Client: Which surface does the binder cover on this target, a sulfotransferase family protein from Planctomycetota?

Consultant: A patch of several helices and nearby loops, with greasy side chains among polar and charged ones. All structures and outcomes here are computed predictions, with no experimental measurement behind them.

Client: The target sequence is: MIVVVSGLPRSGTSLMMQMQEAGGLPVLTDNKRKADVHNPRGYYEYETVKRLASDNTWLPEAEGTAVKIVSLLLYELPDDLDYHVIFMRRRLAEVLRSQHRMLAAQSMDGPDDDAMRQHFERHLTELGQWAAVKQNIHWLDVDFQEVITTPSPISQRISQFLGLQLDEQSMAASVHPLLHRQVVEHNNGP

The starting 65-residue minibinder is: MKIKLTKEQAERFAESSKRAKKFLEKYMKFNEKTDEYYIPEEAEEKAAADSLFALLFIIMLQLDN

In silico complex, binder last:
Amino acid sequence: MIVVVSGLPRSGTSLMMQMQEAGGLPVLTDNKRKADVHNPRGYYEYETVKRLASDNTWLPEAEGTAVKIVSLLLYELPDDLDYHVIFMRRRLAEVLRSQHRMLAAQSMDGPDDDAMRQHFERHLTELGQWAAVKQNIHWLDVDFQEVITTPSPISQRISQFLGLQLDEQSMAASVHPLLHRQVVEHNNGP
Amino acid sequence: MKIKLTKEQAERFAESSKRAKKFLEKYMKFNEKTDEYYIPEEAEEKAAADSLFALLFIIMLQLDN
Repeated sequence: MIVVVSGLPRSGTSLMMQMQEAGGLPVLTDNKRKADVHNPRGYYEYETVKRLASDNTWLPEAEGTAVKIVSLLLYELPDDLDYHVIFMRRRLAEVLRSQHRMLAAQSMDGPDDDAMRQHFERHLTELGQWAAVKQNIHWLDVDFQEVITTPSPISQRISQFLGLQLDEQSMAASVHPLLHRQVVEHNNGP
Repeated sequence: MKIKLTKEQAERFAESSKRAKKFLEKYMKFNEKTDEYYIPEEAEEKAAADSLFALLFIIMLQLDN
């Protein structure tokens, strides 16, 4: 079983990777992308994922780990391995706001928010339909706000979904210290 | 639309996602003077209407610049 933490960029995928690690699940990461103001505890990325369309031969080595693979790249997963996808859901207005902050730092302009919302809604709908017919993909939607407000019940649902005896108390504790620290440091963070 | 990709970013874009590769091939052109890929003016409206357009931003947010 390969655990895949997925979602749109800025939907809480790094937080979920932190929760998996705190629960005792090995995480597949290479520390290539350094922590910054947008992810103070790091991005939890594995650089090889960024070449998934051209090289998927490493995926059998991800057995028994959690790996972060954003929503678009789920289409590149081969049919001959078993995946448990934890898919992060976040309000699109919040996702877009966070993405705009990152794009502004890169001096890039994008389409307006209404166009982006429509494209993301279509993408998420099509992806869900694609995943629903895959026999090798198990899927759990996890709401970002629910993680923030009720991390213990969410941690229990994740352990049950994975069929693993994760340290649910450590998973829940990893949410509160990170969010408390970020809120205090940013004061009025978007 | 002010989306630009360096040659290196375009290569990583195509290596990560077949859908992203199709978008690059369909809508973007290479400017030899700036060494960058861009969306030409005549393609901007069609590119912005394509459902794959949002996926460009997904990949760019993953790229470490």

The opening round puts valine in place of the binder's Leu55, which rests against the target's Leu72 and His123 from helix 4. What happens?

Consultant: It ranks higher and becomes the parent sequence, the basis for further replacements. Valine keeps both target partners, so a shorter greasy side chain may simply fit better.

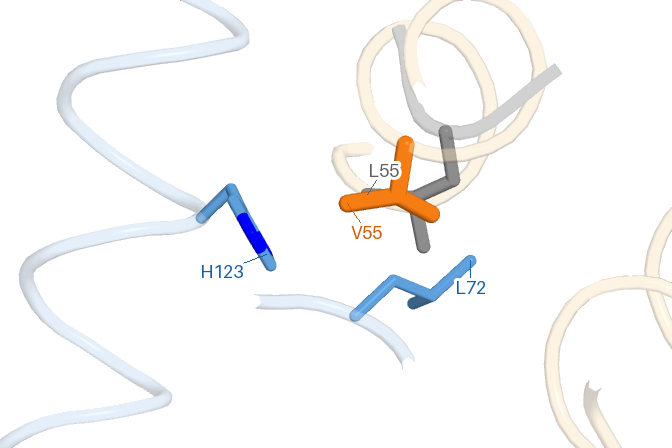
Valine in place of Leu55 near Leu72 and His123, with the old side chain gray, the new one orange and target residues blue. Only one of the repeated predictions is pictured each time, with dashes for its possible hydrogen bonds; only those that persist from model to model count as bonds in the text.

Client: Next come histidine in place of Met1 and Ala48, arginine in place of Ile58, and aspartate in place of Asn65. What do the old residues touch?

Consultant: On the target, Met1 meets Gly110 and Pro111, Ala48's backbone hydrogen-bonds to His119, Ile58 contacts Pro9 and Phe120, and Asn65 grazes Lys50. The set comes out ahead in the prediction and is carried forward. Arg58 hydrogen-bonds to the target's Gln99 and lies along Leu103, Met116 and Phe120, plausibly suiting a greasy patch with a polar rim. Asp65 bonds to the target's Arg33 and Gln106. No single replacement can take the credit.

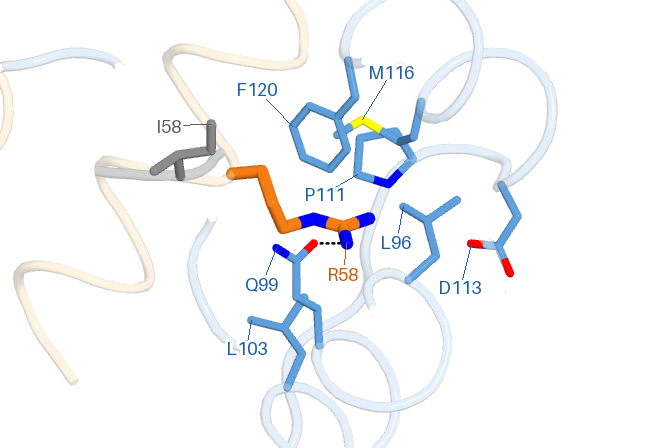
Arginine in place of Ile58, with the target's Gln99, Leu103, Met116 and Phe120.

Client: And arginine in place of Lys18, which leans on the target's Glu76 and bonds to it through the backbone?

Consultant: It is predicted to be harmless, but no gain, so lysine stays. Arginine adds a salt bridge to Glu76 and a bond to the target's Tyr75 backbone, perhaps offset by the binder's Ser17 leaving Leu72.

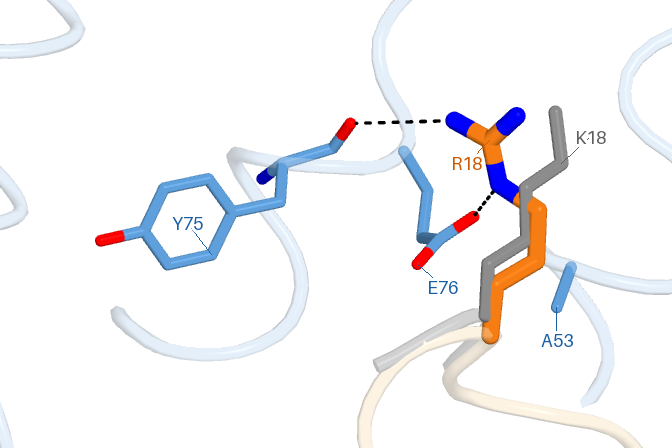
Arginine in place of Lys18, with the target's Tyr75 and Glu76.

Client: What about phenylalanine in place of Glu15, glutamate in place of Lys18, and methionine in place of Leu56 and Leu61?

Consultant: Glu15 pairs backbones with target residues Leu52 to Ser54, Lys18 meets Glu76, Leu56 has no steady partner, and Leu61 touches the target's Leu103 and Met108. Computed binding goes down sharply. Phe15 loses the Leu52 bond, Met61 loses Leu103, and Met56 reaches Leu72. Glu18 may also repel the like-charged Glu76.

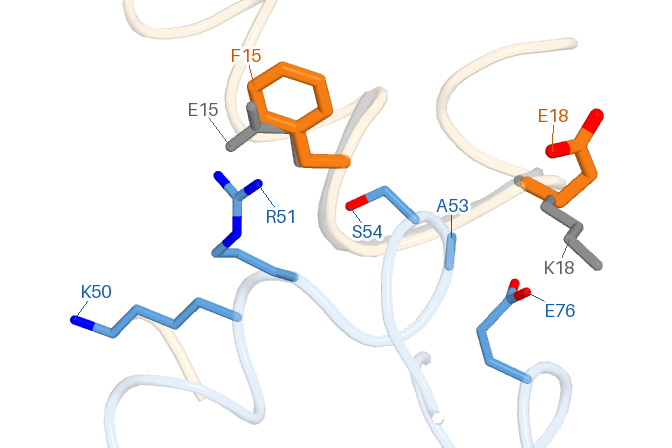
Phenylalanine in place of Glu15 and glutamate in place of Lys18, with the target's Arg51, Ser54 and Glu76.

Client: Suppose asparagine goes in place of Leu56, which lacks a regular target contact.

Consultant: That is superior by the score and joins the parent sequence. Asn56 settles against the target's Leu72, as does the binder's Arg19, and the binder's Ser16 gains a bond to the Lys50 backbone. A compact polar residue may let the neighbourhood seat better.

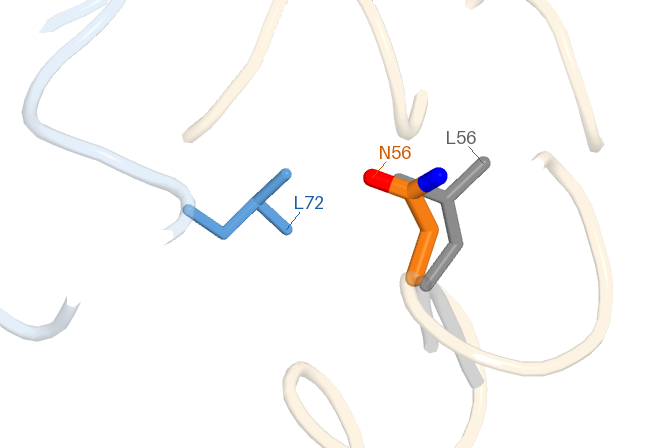
Asparagine in place of Leu56, beside the target's Leu72.

Client: Then leucine in place of Ile3, tyrosine in place of Arg58, and aspartate in place of Ile59?

Consultant: On the target, Ile3 touches Asp109, Arg58 lies on Met116 and Phe120, and Ile59 nestles among Pro9, Leu72 and Phe120. The variant ranks far lower, with no reliable docking. Burying aspartate's charge among greasy residues is one likely cost.

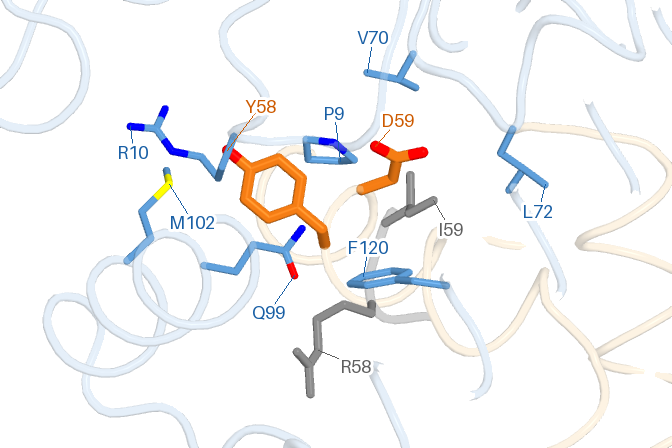
Tyrosine in place of Arg58 and aspartate in place of Ile59, with the target's Pro9, Leu72 and Phe120.

Client: How about isoleucine in place of Lys18, methionine in place of Phe57, tyrosine in place of Arg58, and asparagine in place of Asp65?

Consultant: Lys18 and Arg58 sit as before, Phe57 brushes the target's Asp109, and Asp65 forms a salt bridge with its Arg33. This combination falls far behind in the prediction. Ile18 keeps Glu76, but Met57 and Tyr58 hold nothing steadily, and neutral Asn65 gives up the salt bridge. Those losses probably add up.

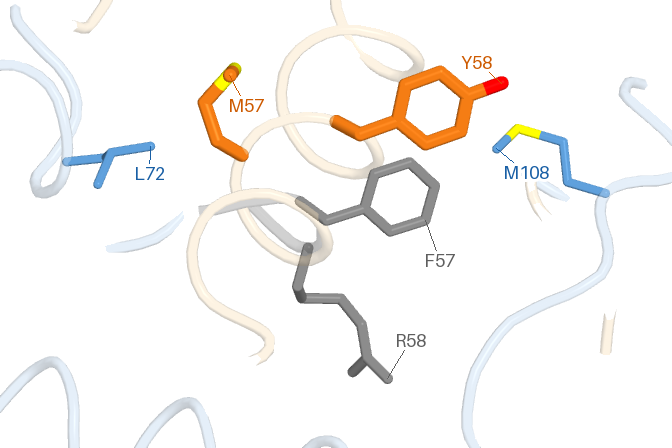
Tyrosine in place of Arg58 and methionine in place of Phe57 near the target's Leu72 and Met108, with the old binder overlaid on the new pose.

Client: Does arginine in place of Lys18, still against the target's Glu76, behave differently now that Asn56 is present?

Consultant: It ranks about level and is not kept. The salt bridge and Tyr75 bond return, this time with nothing lost elsewhere. Extra bonds here seem worth little, perhaps because water competes for them.

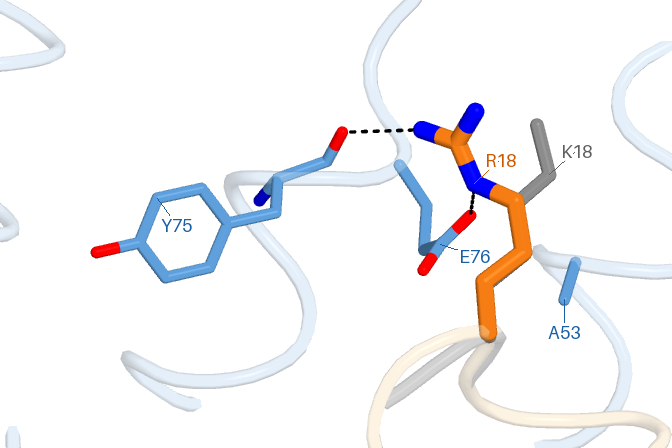
Arginine in place of Lys18, beside the target's Tyr75 and Glu76.

Client: Take leucine in place of His1, isoleucine in place of Arg19, valine in place of Ala54, and tyrosine in place of Ile59.

Consultant: On the target, His1 skims Asp109, Arg19 covers Leu72 and Tyr75, Ala54 meets His119, and Ile59 fills its greasy site. The set is predicted to be very harmful, and no convincing complex emerges. Larger side chains at binder positions 54 and 59 may crowd the interface.

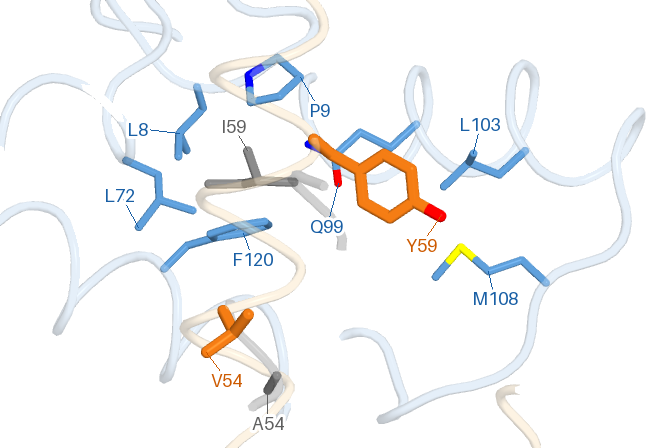
Tyrosine in place of Ile59 and valine in place of Ala54, overlaid on the earlier pose near the target's Pro9, Leu72 and Phe120.

Client: And glycine in place of Asp35, a strand residue with no lasting target contact?

Consultant: It ranks lower. Glycine finds no partner either, so contacts do not explain this; it may loosen the binder's fold.

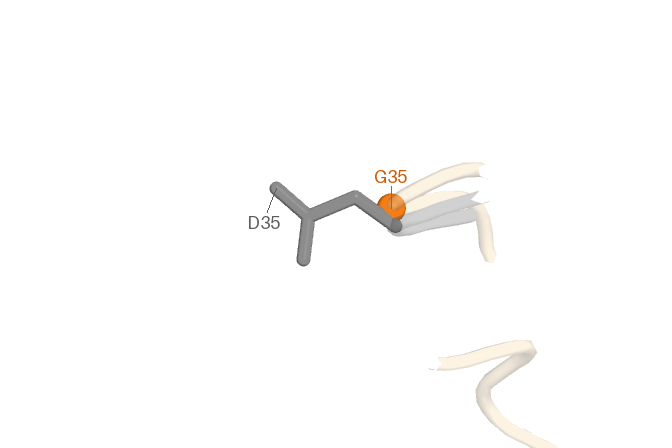
Glycine in place of Asp35, with no target residue close enough to draw.

Client: What of glutamate in place of Ile3, glutamine in place of Glu15, aspartate in place of Ser16, and alanine in place of Val55?

Consultant: Ile3 touches the target's Asp109, Glu15 and Ser16 bond to its backbone between Lys50 and Ser54, and Val55 contacts its His119, Phe120 and His123. The result is far inferior by the score, with no trustworthy placement. Aspartate may disrupt serine's backbone bonding, and alanine may leave a cavity.

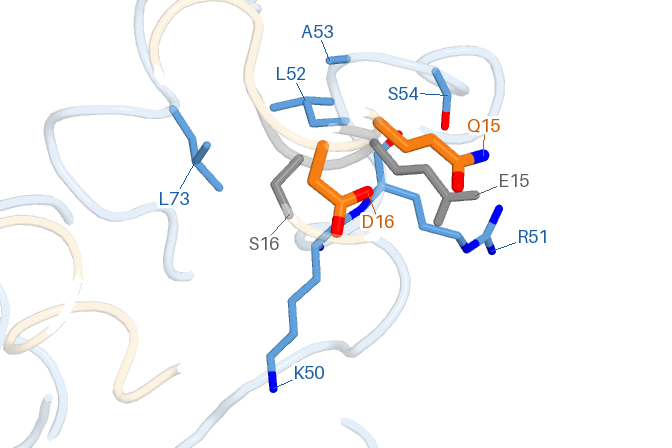
Aspartate in place of Ser16 and glutamine in place of Glu15, overlaid on the earlier pose beside target residues Lys50 to Ser54.

Client: Now methionine alone in place of Ile3, next to the target's Asp109?

Consultant: Computed binding goes down. Methionine also reaches the target's Gly110, but the binder's Ser16 loses a bond to the Lys50 backbone, suggesting a small shift in seating.

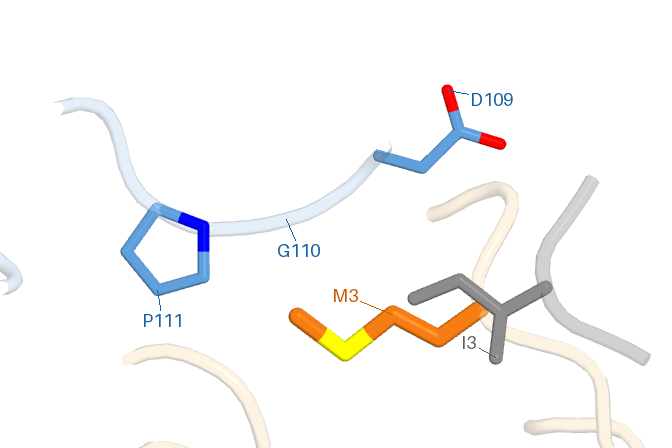
Methionine in place of Ile3, with the target's Asp109, Gly110 and Pro111.

Client: Consider methionine in place of Arg19 and Gln62, with tyrosine in place of Arg58.

Consultant: Both arginines sit as described, while Gln62 touches the target's Pro9, Gln99 and Leu103, its backbone bonding to Arg33. The variant comes out far behind in the prediction, without a dependable binding arrangement. Removing these long polar side chains may mismatch a partly polar surface.

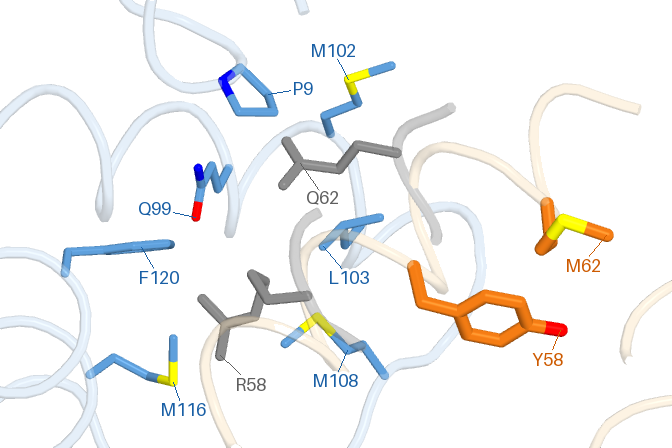
Tyrosine in place of Arg58 and methionine in place of Gln62, overlaid on the earlier pose near the target's Gln99, Leu103 and Phe120.

Client: What follows from asparagine in place of Lys18, methionine in place of His48, and serine in place of Asn56?

Consultant: On the target, Lys18 meets Glu76, His48 covers Gly110 and Pro111 with a backbone bond to His119, and Asn56 touches Leu72. Together the replacements are predicted to be helpful, and all enter the parent sequence. Those contacts persist, Asn18 adds a hydrogen bond to Glu76, and the binder's Gln62 trades Arg33 for the Gln99 backbone. Methionine may suit the nonpolar proline ring, though its contribution is not isolated.

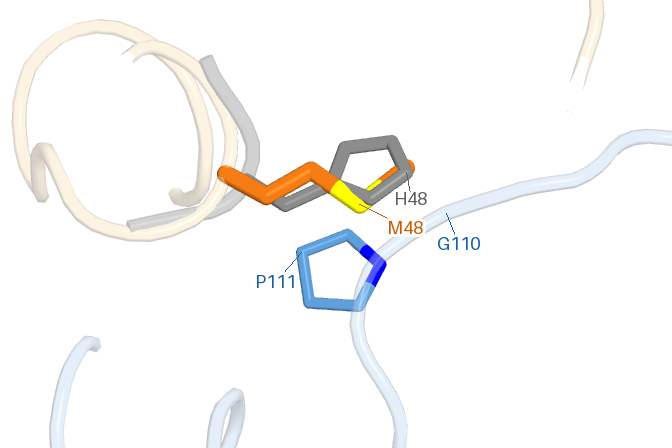
Methionine in place of His48, with the target's Gly110 and Pro111.

Client: And alanine in place of Leu63, which touches the target's Val70 and bonds through its backbone to Lys50?

Consultant: That is inferior by the score. The bond survives, but alanine cannot reach Val70. The binder's Ile59 picks up that contact, apparently without compensating.

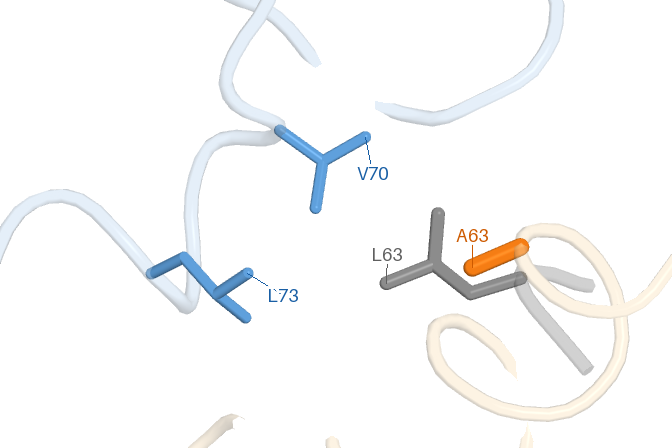
Alanine in place of Leu63, with the target's Val70 and Leu73.

Client: Next, asparagine in place of Arg19, methionine in place of Val55, tyrosine in place of Arg58, and leucine in place of Ile59?

Consultant: Arg19 covers the target's Leu72 and Tyr75, while the other three converge on its Phe120, with Arg58 also bonding to Gln99. Computed binding goes down steeply, and the binder's position becomes uncertain. Reshaping three neighbours probably spoils their fit.

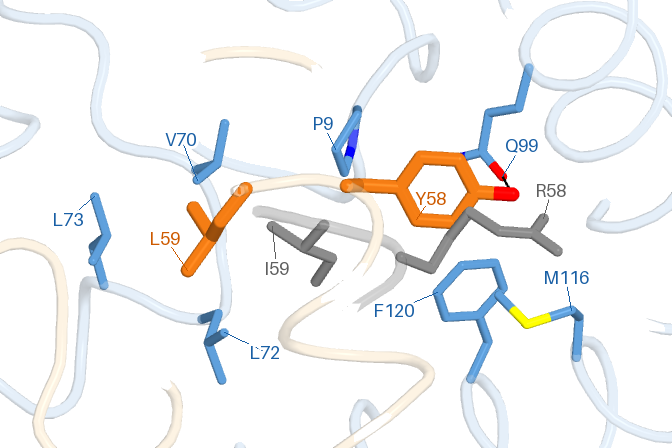
Tyrosine in place of Arg58 and leucine in place of Ile59, with the target's Pro9, Leu72, Gln99 and Phe120.

Client: How does tryptophan fare in place of Ala14, which only grazes the target's Ala53?

Consultant: It ranks lower. The large ring gains no real contact, and the binder's Met60 slips off the target's Leu72, possibly an indirect effect of the bulk.

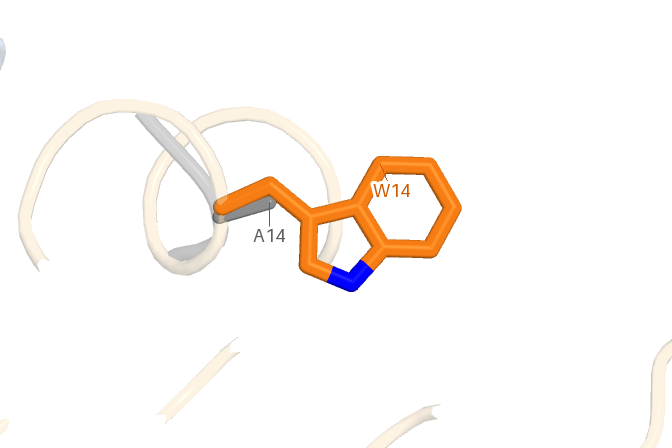
Tryptophan in place of Ala14, with no target residue near enough to draw.

Client: And threonine in place of Glu15, tyrosine in place of Ser16, and glutamine in place of Arg58?

Consultant: Glu15 and Ser16 pair with the target's backbone, and Arg58 spans its Gln99, Met116 and Phe120. The trio is predicted to be severely harmful, leaving no credible docking. Tyrosine may be too large for that close backbone approach.

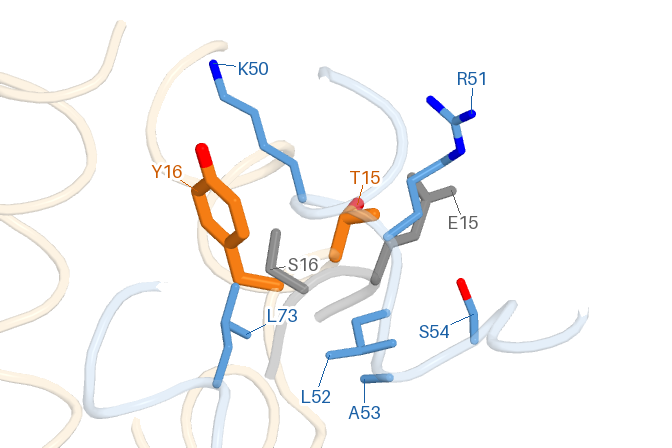
Tyrosine in place of Ser16 and threonine in place of Glu15, with target residues Lys50 to Ser54.

Client: Which design is best overall?

Consultant: The parent sequence carrying Asn18, Met48 and Ser56. It ranks far higher than the start, with a confidently predicted interface: HKIKLTKEQAERFAESSNRAKKFLEKYMKFNEKTDEYYIPEEAEEKAMADSLFAVSFRIMLQLDD

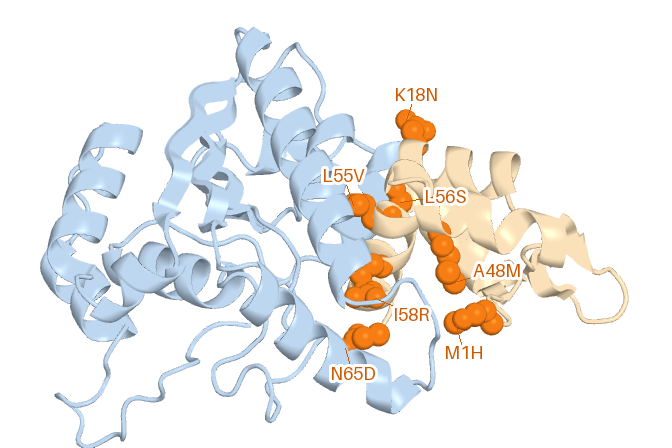
The final complex, with the target pale blue, the binder pale orange and side chains that differ from the start as orange spheres.

Client: So what does this target want?

Consultant: The predictions favor a binder whose helix 4 supplies fitted greasy side chains: Val55 and Ile59 around the target's Phe120, and Leu63 on its Val70. They favor a small polar residue at binder position 56, beside the target's Leu72. Less certainly, since the evidence comes from grouped replacements, they favor Arg58 reaching the target's Gln99, Asp65 pairing with its Arg33, and Glu15 and Ser16 aligned with its backbone.

Avoid shortening the binder's Leu63, glycine at 35, tryptophan at 14 and methionine at 3. Tyrosine at 58, charge or bulk at 59, and replacements of Ser16 or Arg19 appear only in combinations that rank far lower, so they are suspect, though individually untested.